Scientist: A tryptophan on one strand of the target, a GIY-YIG nuclease family protein from a Gammaproteobacteria bacterium, sits amid the site this nanobody covers.

The target sequence is: MDAGTVANTVNWGVHAFYVLSMEADWNDEPGVYIFAGIQADALWHAYYVGSTESFKARLQDHEHWLPACRLGASHVHALVVPLQAEREQIEQELIATYRPYLNTQPGWSAPVSTE

The starting nanobody is: QVQLVESGGGLVQAGDSLRLSCAASGRTFGNLFIGWFRQALGKEREFVAVIEWNGDFTYYTDSVKGRFTISRDNAKNTVYLQMNSLKPEDTAVYYCARFVPLPSPDGSYLDDNTYWGQGTQVTVSS

Here is the predicted structure of the unmutated complex.
């Protein structure tokens, strides 16, 4: 590992997420993830936010990844959050704040209305 | 402490090519994204292209896709912008920048966390 490189993080709200690729060697850590991409404004745009008990299990074949890529996603931003209540709260906070398109699909329940 | 020096600008004719260089001195590119921005007279600075320093990601604004190529040489701490099929609309001062992109709509690449070079003029005559 070239562990001497500076960790690559981006703050979504108050939370620092690691910027990784979908092809990262995901492990069984629980947490929150964001499918994100850079657009012509040179900013990160979120296309999907989710949470999981295991990145490895969830990200192997995620049904929203290809739709997110068609919208512009290129990276997965991830934050390890061991406590389930906390990762659900962070997920809901980020969906309400950033309004990712794929979290408004039929069958998804929006948290508090913020649009 | 971090200096970014652009070079390679000049006056060319439409259809010509130029290669811009952005060299860092005093530090390596230790963080994530190096990009090119440009500002034409009377216009706002606009994003052109970005490259991920420690990854394979590149992204281009629509008006330059297929004509411009961003690349890097990590051993020389240098990022390049190869500009082919230049048009008069490409006339601008081109700036190299090191930045960490922020989430939309939280931030701007024009804040204090962005390190800019002094710019190099590209002029494309019709």
């Amino acid at each position: 590992m070239d562990a001497g490189t500076v960790a690559n993080t981006v703050n979504w709200g108050v939370h620092a997420f690691y910027v990784l690729s979908m092809e990262a060697d995901w492990n069984d850590e629980p947490g929150v993830y964001i499918f994100a991409g850079i657009q012509a404004d040179a900013l990160w745009h979120a296309y999907y936010v989710g949470s999981t008990e295991s990145f490895k299990a969830r990200l192997q074949d995620h049904e929203h990844w290809l739709p997110a890529c068609r919208l512009g996603a290129s990276h997965v931003h991830a934050l390890v959050v061991p406590l389930q209540a906390e990762r659900e709260q962070i997920e809901q906070e980020l969906i309400a704040t950033y309004r990712p398109y794929l979290n408004t699909q039929p069958g998804w329940s929006a948290p508090v209305s913020t649009e | 402490q971090v200096q970014l020096v652009e070079s390679g600008g000049g006056l060319v004719q439409a259809g010509d090519s130029l290669r811009l260089s952005c060299a860092a001195s005093g530090r390596t590119f230790g963080n994530l994204f190096i990009g090119w921005f440009r500002q034409a007279l009377g216009k706002e600075r606009e994003f052109v292209a970005v490259i991920e320093w420690n990854g394979d990601f590149t992204y281009y604004t629509d008006s330059v896709k297929g004509r411009f190529t961003i690349s890097r040489d990590n051993a020389k701490n240098t990022v390049y912008l190869q500009m082919n099929s230049l048009k008069p609309e490409d006339t601008a001062v081109y700036y190299c920048a090191r930045f960490v992109p922020l989430p939309s709509p939280d931030g701007s690449y024009l804040d204090d966390n962005t390190y800019w070079g002094q710019g190099t003029q590209v002029t494309v005559s019709s």

Colleague: That is the target's W44, numbering sequentially along each chain without an antibody scheme. Structures and outcomes here all come from modelling, so every binding verdict is an unmeasured prediction.

Scientist: Replacements are always in the binder, and the residues they touch are the target's. Take L32D in CDR1 with L102Y and P103T in CDR3. L32 has no steady contact, L102 pairs backbones with W44, and P103 rests on V10, W12 and Y98. Is the grip weaker or stronger?

Colleague: Far weaker, by prediction, with no reliable pose. Losing proline's rigid, nonpolar ring may matter, but the replacements cannot be separated.

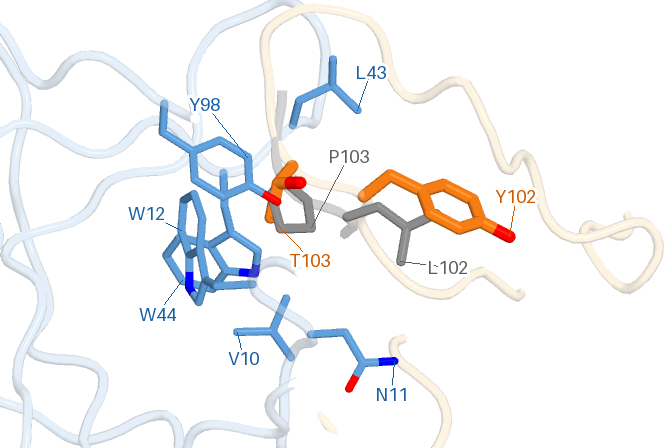
P103T and L102Y near target V10, W12, W44 and Y98, with old side chains gray, new ones orange and target residues blue. Only one of the repeated predictions is pictured each time, with dashes for its possible hydrogen bonds; only those that persist from model to model count as bonds in the text.

Scientist: How would binding shift with F33L, Y59F and F99Y? F33 in CDR1 lies against I38 and W44, Y59 in CDR2 meets Q39, and F99 in CDR3 grazes A42.

Colleague: It is predicted to weaken. F59 meets I38 and Q39, but Y99 stays peripheral and L33 only brushes its partners. Leucine may cover that hydrophobic patch less well than a ring.

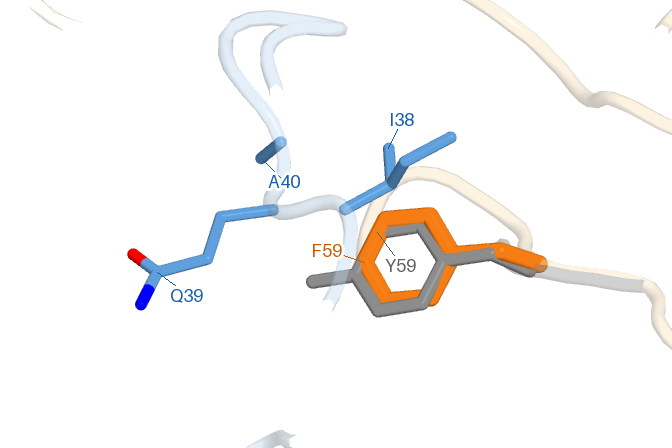
Y59F beside target I38, Q39 and A40.

Scientist: CDR3's S104 touches L43 and H45 and pairs backbones with W44. What's S104Y likely to do?

Colleague: Likely nothing to predicted binding, so the baseline, our best design so far, stands. Tyrosine keeps the same contacts, and backbone pairing needs no particular side chain.

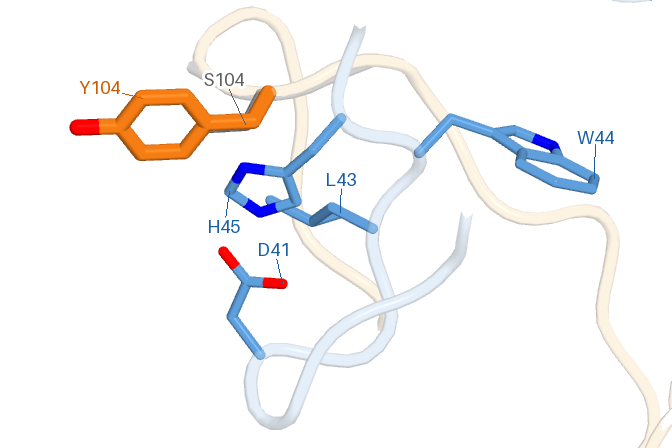
S104Y beside target L43, W44 and H45.

Scientist: What's the outcome of L102M with S104Q, at the positions pairing with W44's backbone?

Colleague: A predicted reduction. Their contacts persist, leaving the cause unclear, though binder E52 and D106 stop packing against target H75 and Y98, respectively.

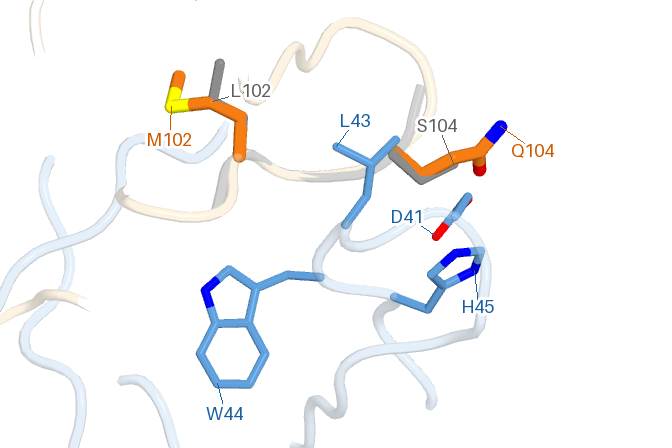
S104Q and L102M near target L43, W44 and H45.

Scientist: Characterise V100Q in CDR3, where valine only skims T9.

Colleague: Favourable: predicted binding improves, making this the baseline. Q100 hydrogen-bonds to N8 and W44 and lies against V10. Its longer side chain and amide probably reach polar partners that valine cannot. Binder P101 also gains contact with L43.

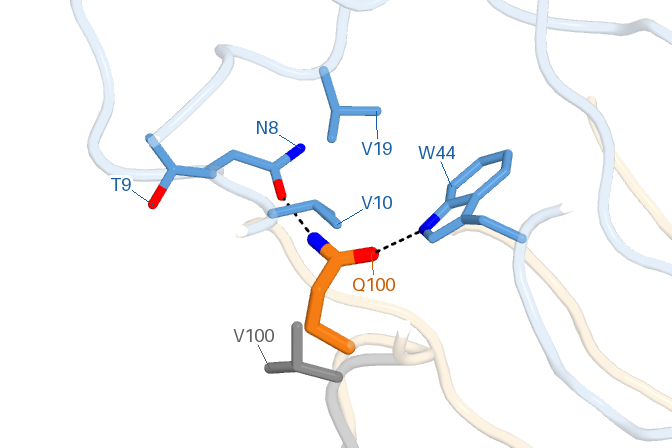
V100Q among target N8, T9, V10 and W44.

Scientist: Y59 now touches Q39 and A40, hydrogen-bonding to A40's backbone, while CDR3's S108 grazes L43. True or false: Y59T with S108R binds less well than the baseline.

Colleague: True, as predicted. T59 merely brushes I38 and R108 finds no steady partner. Either could be responsible.

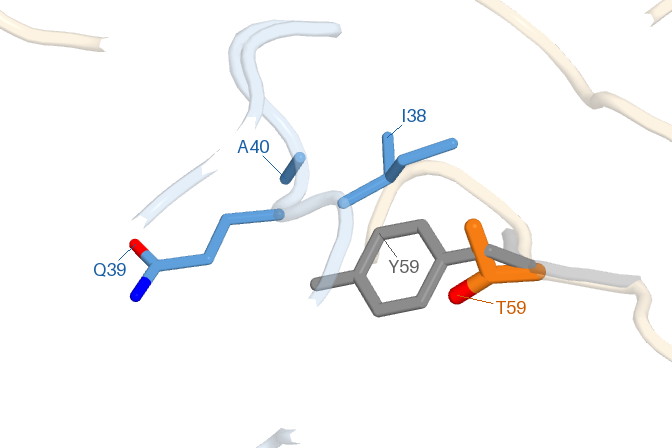
Y59T beside target I38, Q39 and A40.

Scientist: Do F33I, Q100Y and D106S weaken or strengthen the grip? F33 covers I38 and W44, Q100 bonds to N8 and W44, and CDR3's D106 bonds to Y98.

Colleague: They weaken the predicted grip greatly. I33 keeps only I38, while Y100 and S106 have no steady contacts. Losing both the amide's bonds and the ring against W44 plausibly contributes.

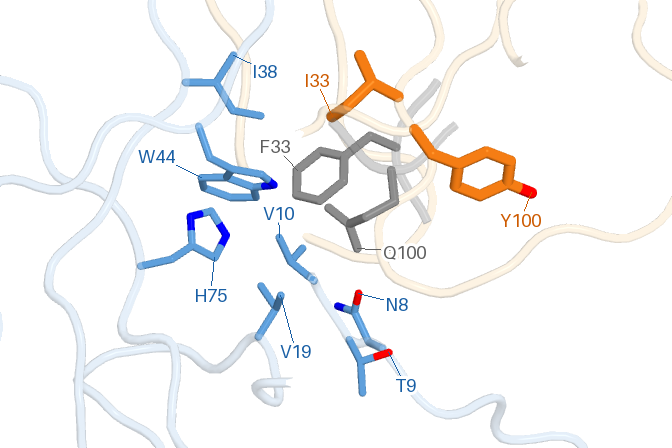
Q100Y and F33I near target N8, V10, I38 and W44.

Scientist: How would binding shift with L32P and S104Y? L32 just reaches N8, and S104 still meets L43, W44 and H45.

Colleague: It is expected to strengthen, and both are carried forward. P32 settles against N8, while Y104 keeps serine's contacts. Since S104Y alone was neutral earlier, I suspect proline, perhaps by stiffening CDR1, but it is never tried alone.

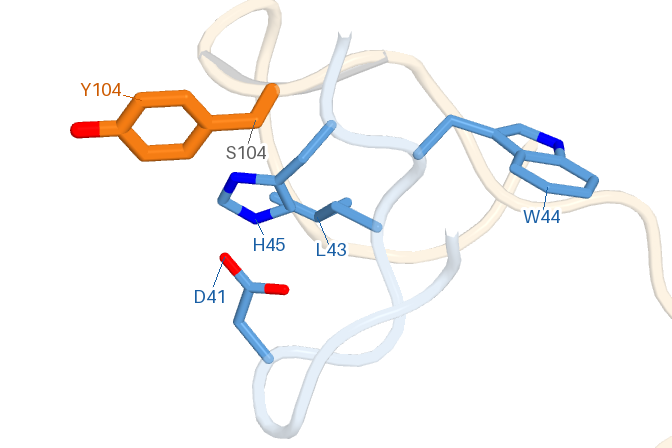
S104Y near target D41, L43, W44 and H45.

Scientist: What are G30K and Y59A likely to do? G30 in CDR1 skims V6 and N8, and Y59 holds Q39 and A40.

Colleague: Likely diminish predicted binding. K30 finds no steady partner and A59 only grazes I38. Lysine may suit this uncharged stretch poorly, though its effect isn't isolated.

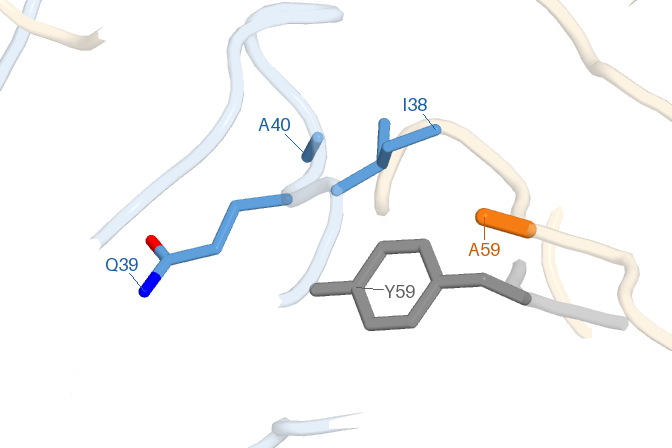
Y59A near target I38, Q39 and A40.

Scientist: What's the outcome of P103R, Y104G and Y109R, all in CDR3? P103 meets V10, W12 and Y98, Y104 lies along L43 to H45, and Y109 touches A42.

Colleague: A large predicted reduction, with no dependable pose. Charges against largely nonpolar surfaces could hurt, as could glycine loosening the backbone pairing.

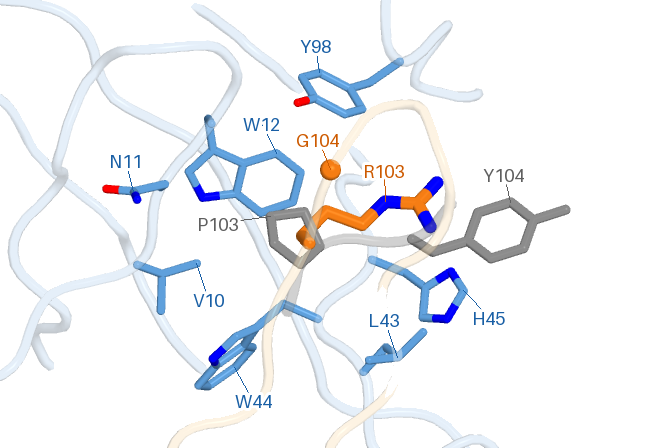
P103R and Y104G near target V10, W12, W44 and Y98.

Scientist: Characterise F57H with P103T. CDR2's F57 rests on I38, S74 and H75, and P103 on V10, W12 and Y98.

Colleague: Strongly unfavourable for predicted binding. H57 loses I38, and T103 keeps only W12. Both are more polar and seem to cover the hydrophobic surfaces less well. Every variant replacing P103 has fared very poorly, though always with other replacements.

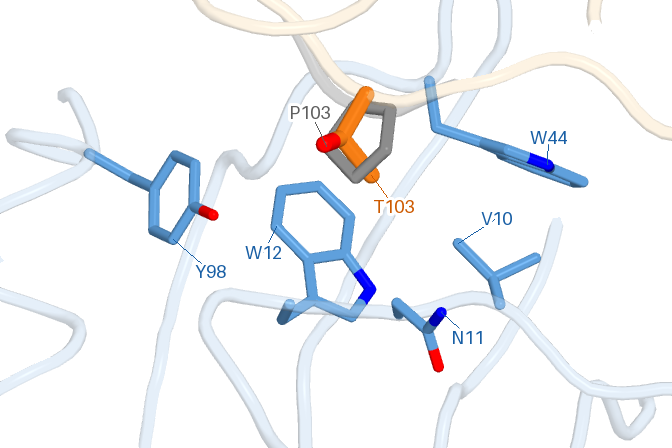
P103T near target V10, W12 and Y98.

Scientist: G30 skims V6 and N8, D106 bonds to Y98, and Y109 touches A42. True or false: G30N, D106Q and Y109I together bind less well than the baseline.

Colleague: False; predicted binding improves, and this becomes the baseline. N30 hydrogen-bonds to T5, N8 and T9 and touches A7, while binder R27 gains a salt bridge to D2. Q106 and I109 lose most or all of their contact, so the gain probably comes from CDR1 securing the target's N-terminal stretch.

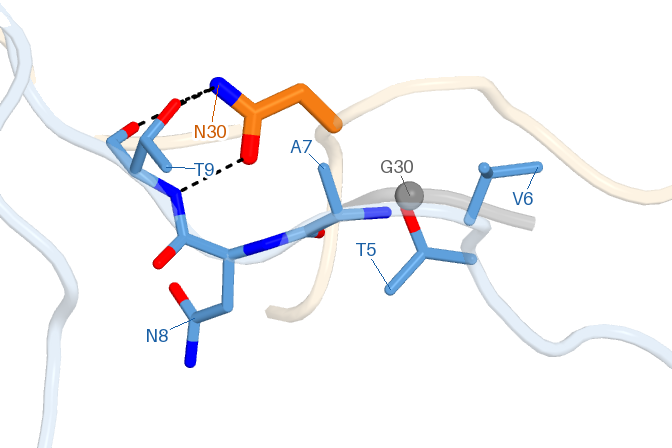
G30N along target T5, A7, N8 and T9.

Scientist: Does P101V weaken or strengthen the grip? This CDR3 proline nestles among I38, L43 and W44, its backbone bonding to W44.

Colleague: The predicted grip weakens sharply, and no credible pose remains. Valine is nonpolar too, so the ring's shape and its restraint on the backbone are probably what count.

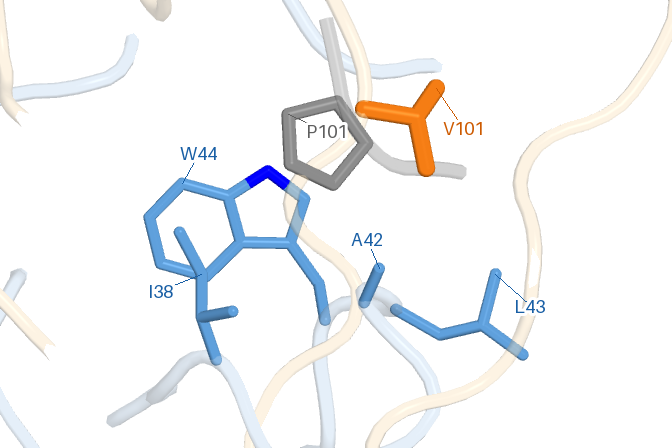
P101V, laid onto the earlier design's pose, near target I38, L43 and W44.

Scientist: How would binding shift with F57S, given F57's contacts with I38, S74 and H75?

Colleague: It is predicted to weaken. S57 scarcely reaches H75, and R27's salt bridge to target D2 also goes. Serine seems too small and polar to stand in for the ring.

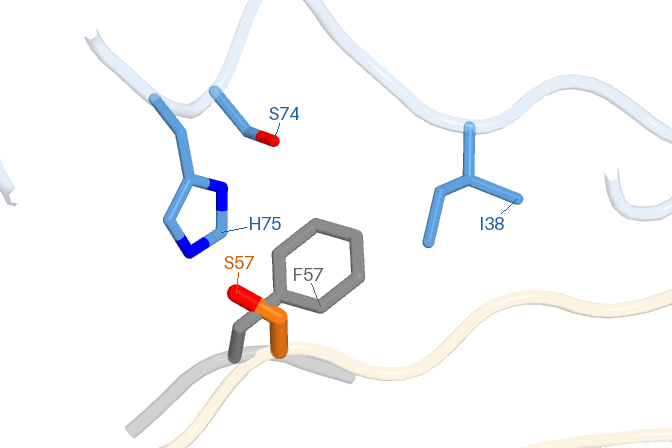
F57S beside target I38, S74 and H75.

Scientist: What are N30G, Q100T and Y104S likely to do? N30 bonds to T5, N8 and T9, Q100 to N8, T9 and W44, and Y104 flanks L43 and H45.

Colleague: Greatly diminish predicted binding. S104 keeps its contacts, but G30 only brushes V6 and T100 only T9. Losing both amides probably dismantles the hydrogen-bond network there.

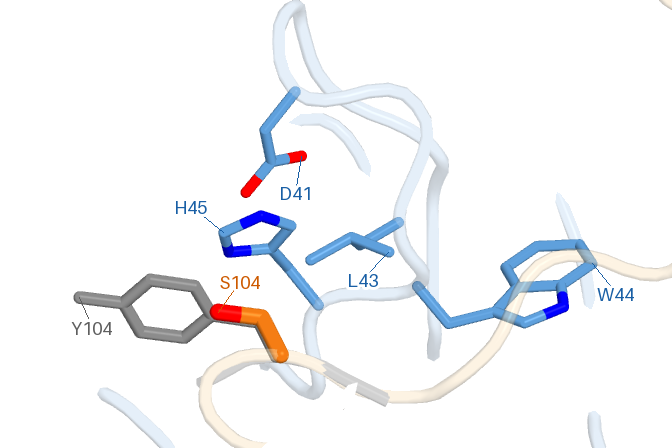
Y104S beside target L43, W44 and H45.

Scientist: What's the outcome of F29N with F57K? CDR1's F29 lies on V6, its backbone bonding to T5, V6 and A7, while F57 covers I38, S74 and H75.

Colleague: A predicted reduction. N29 keeps the backbone bonds to T5 and A7 but loses V6, and K57 just grazes S74 and H75. Lost aromatic packing at either position could explain it.

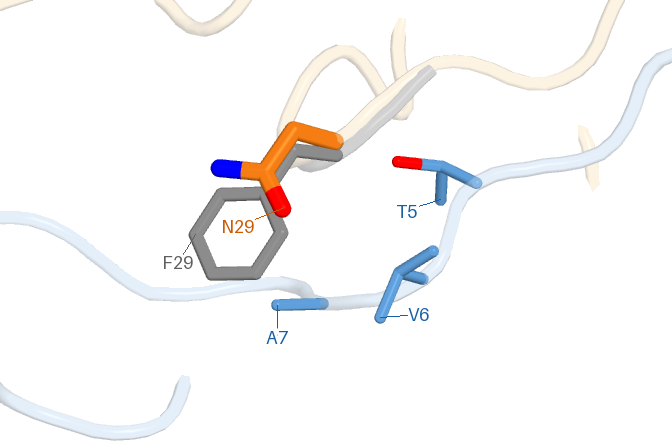
F29N beside target T5, V6 and A7.

Scientist: Characterise Y59G. The tyrosine now touches I38, Q39 and A40 and bonds to A40's backbone.

Colleague: Neutral: predicted binding is essentially unaltered, and the baseline stays. Glycine makes no steady contact, so the tyrosine's contacts appear dispensable here. Earlier losses involving position 59 may therefore have come from the accompanying replacements.

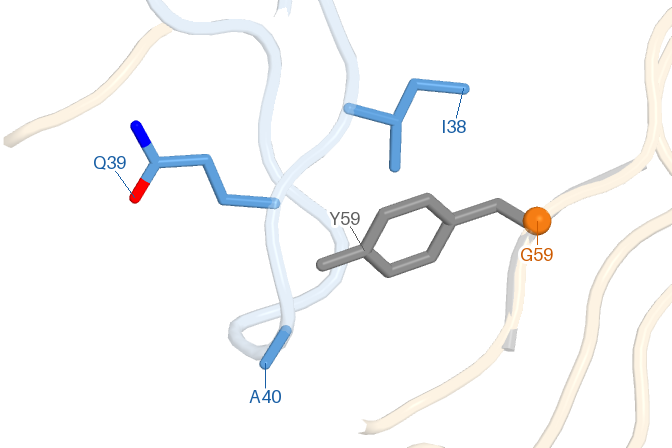
Y59G near target I38, Q39 and A40.

Scientist: N30 engages T5, A7, N8 and T9. True or false: with N30S, the nanobody binds less well than the baseline.

Colleague: True, by prediction. S30 only skims V6, and binder S25 and R27 lose contacts with the target's N-terminus. Serine's short hydroxyl apparently cannot replace the amide, which supports G30N as the source of the earlier gain.

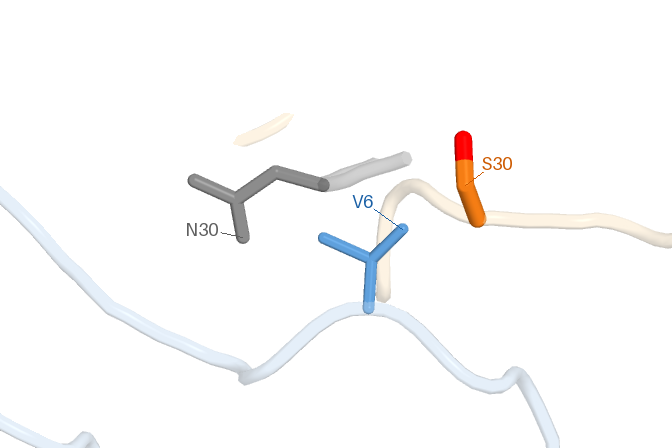
N30S near target V6, with the old binder laid onto the new pose.

Scientist: Which design is best overall?

Colleague: The one carrying G30N, L32P, V100Q, S104Y, D106Q and Y109I. It has a confidently modelled interface and is predicted to bind far better than the start.

Its sequence is: QVQLVESGGGLVQAGDSLRLSCAASGRTFNNPFIGWFRQALGKEREFVAVIEWNGDFTYYTDSVKGRFTISRDNAKNTVYLQMNSLKPEDTAVYYCARFQPLPYPQGSILDDNTYWGQGTQVTVSS

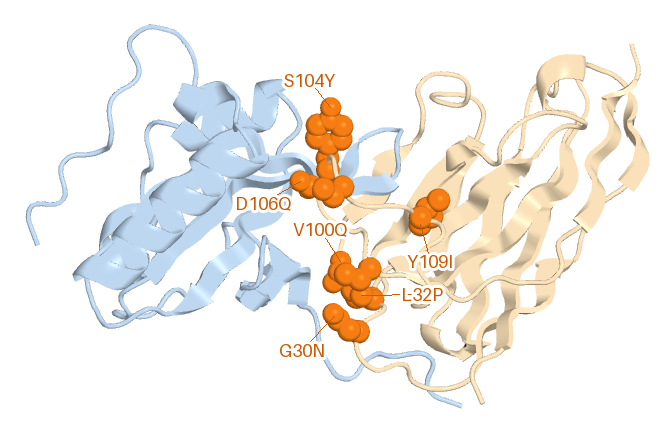
The final complex, target pale blue and binder pale orange, with side chains differing from the start as orange spheres.

Scientist: So what does this target want from a binder?

Colleague: The predictions favour a CDR3 that pairs backbones with target W44 through positions 102 and 104, where serine and tyrosine both serve at 104. They favour proline at 101 against I38, L43 and W44, and probably at 103 against V10, W12 and Y98. Around target N8 and T9 they favour amides, asparagine at 30 and glutamine at 100, with proline at 32 possibly helping. Phenylalanine suits binder position 57 and, less certainly, 29 and 33, whereas the side chain at 59 looks optional. They argue against replacing the prolines at 101 and 103, shortening the amides, or trading those aromatic rings for small or charged side chains.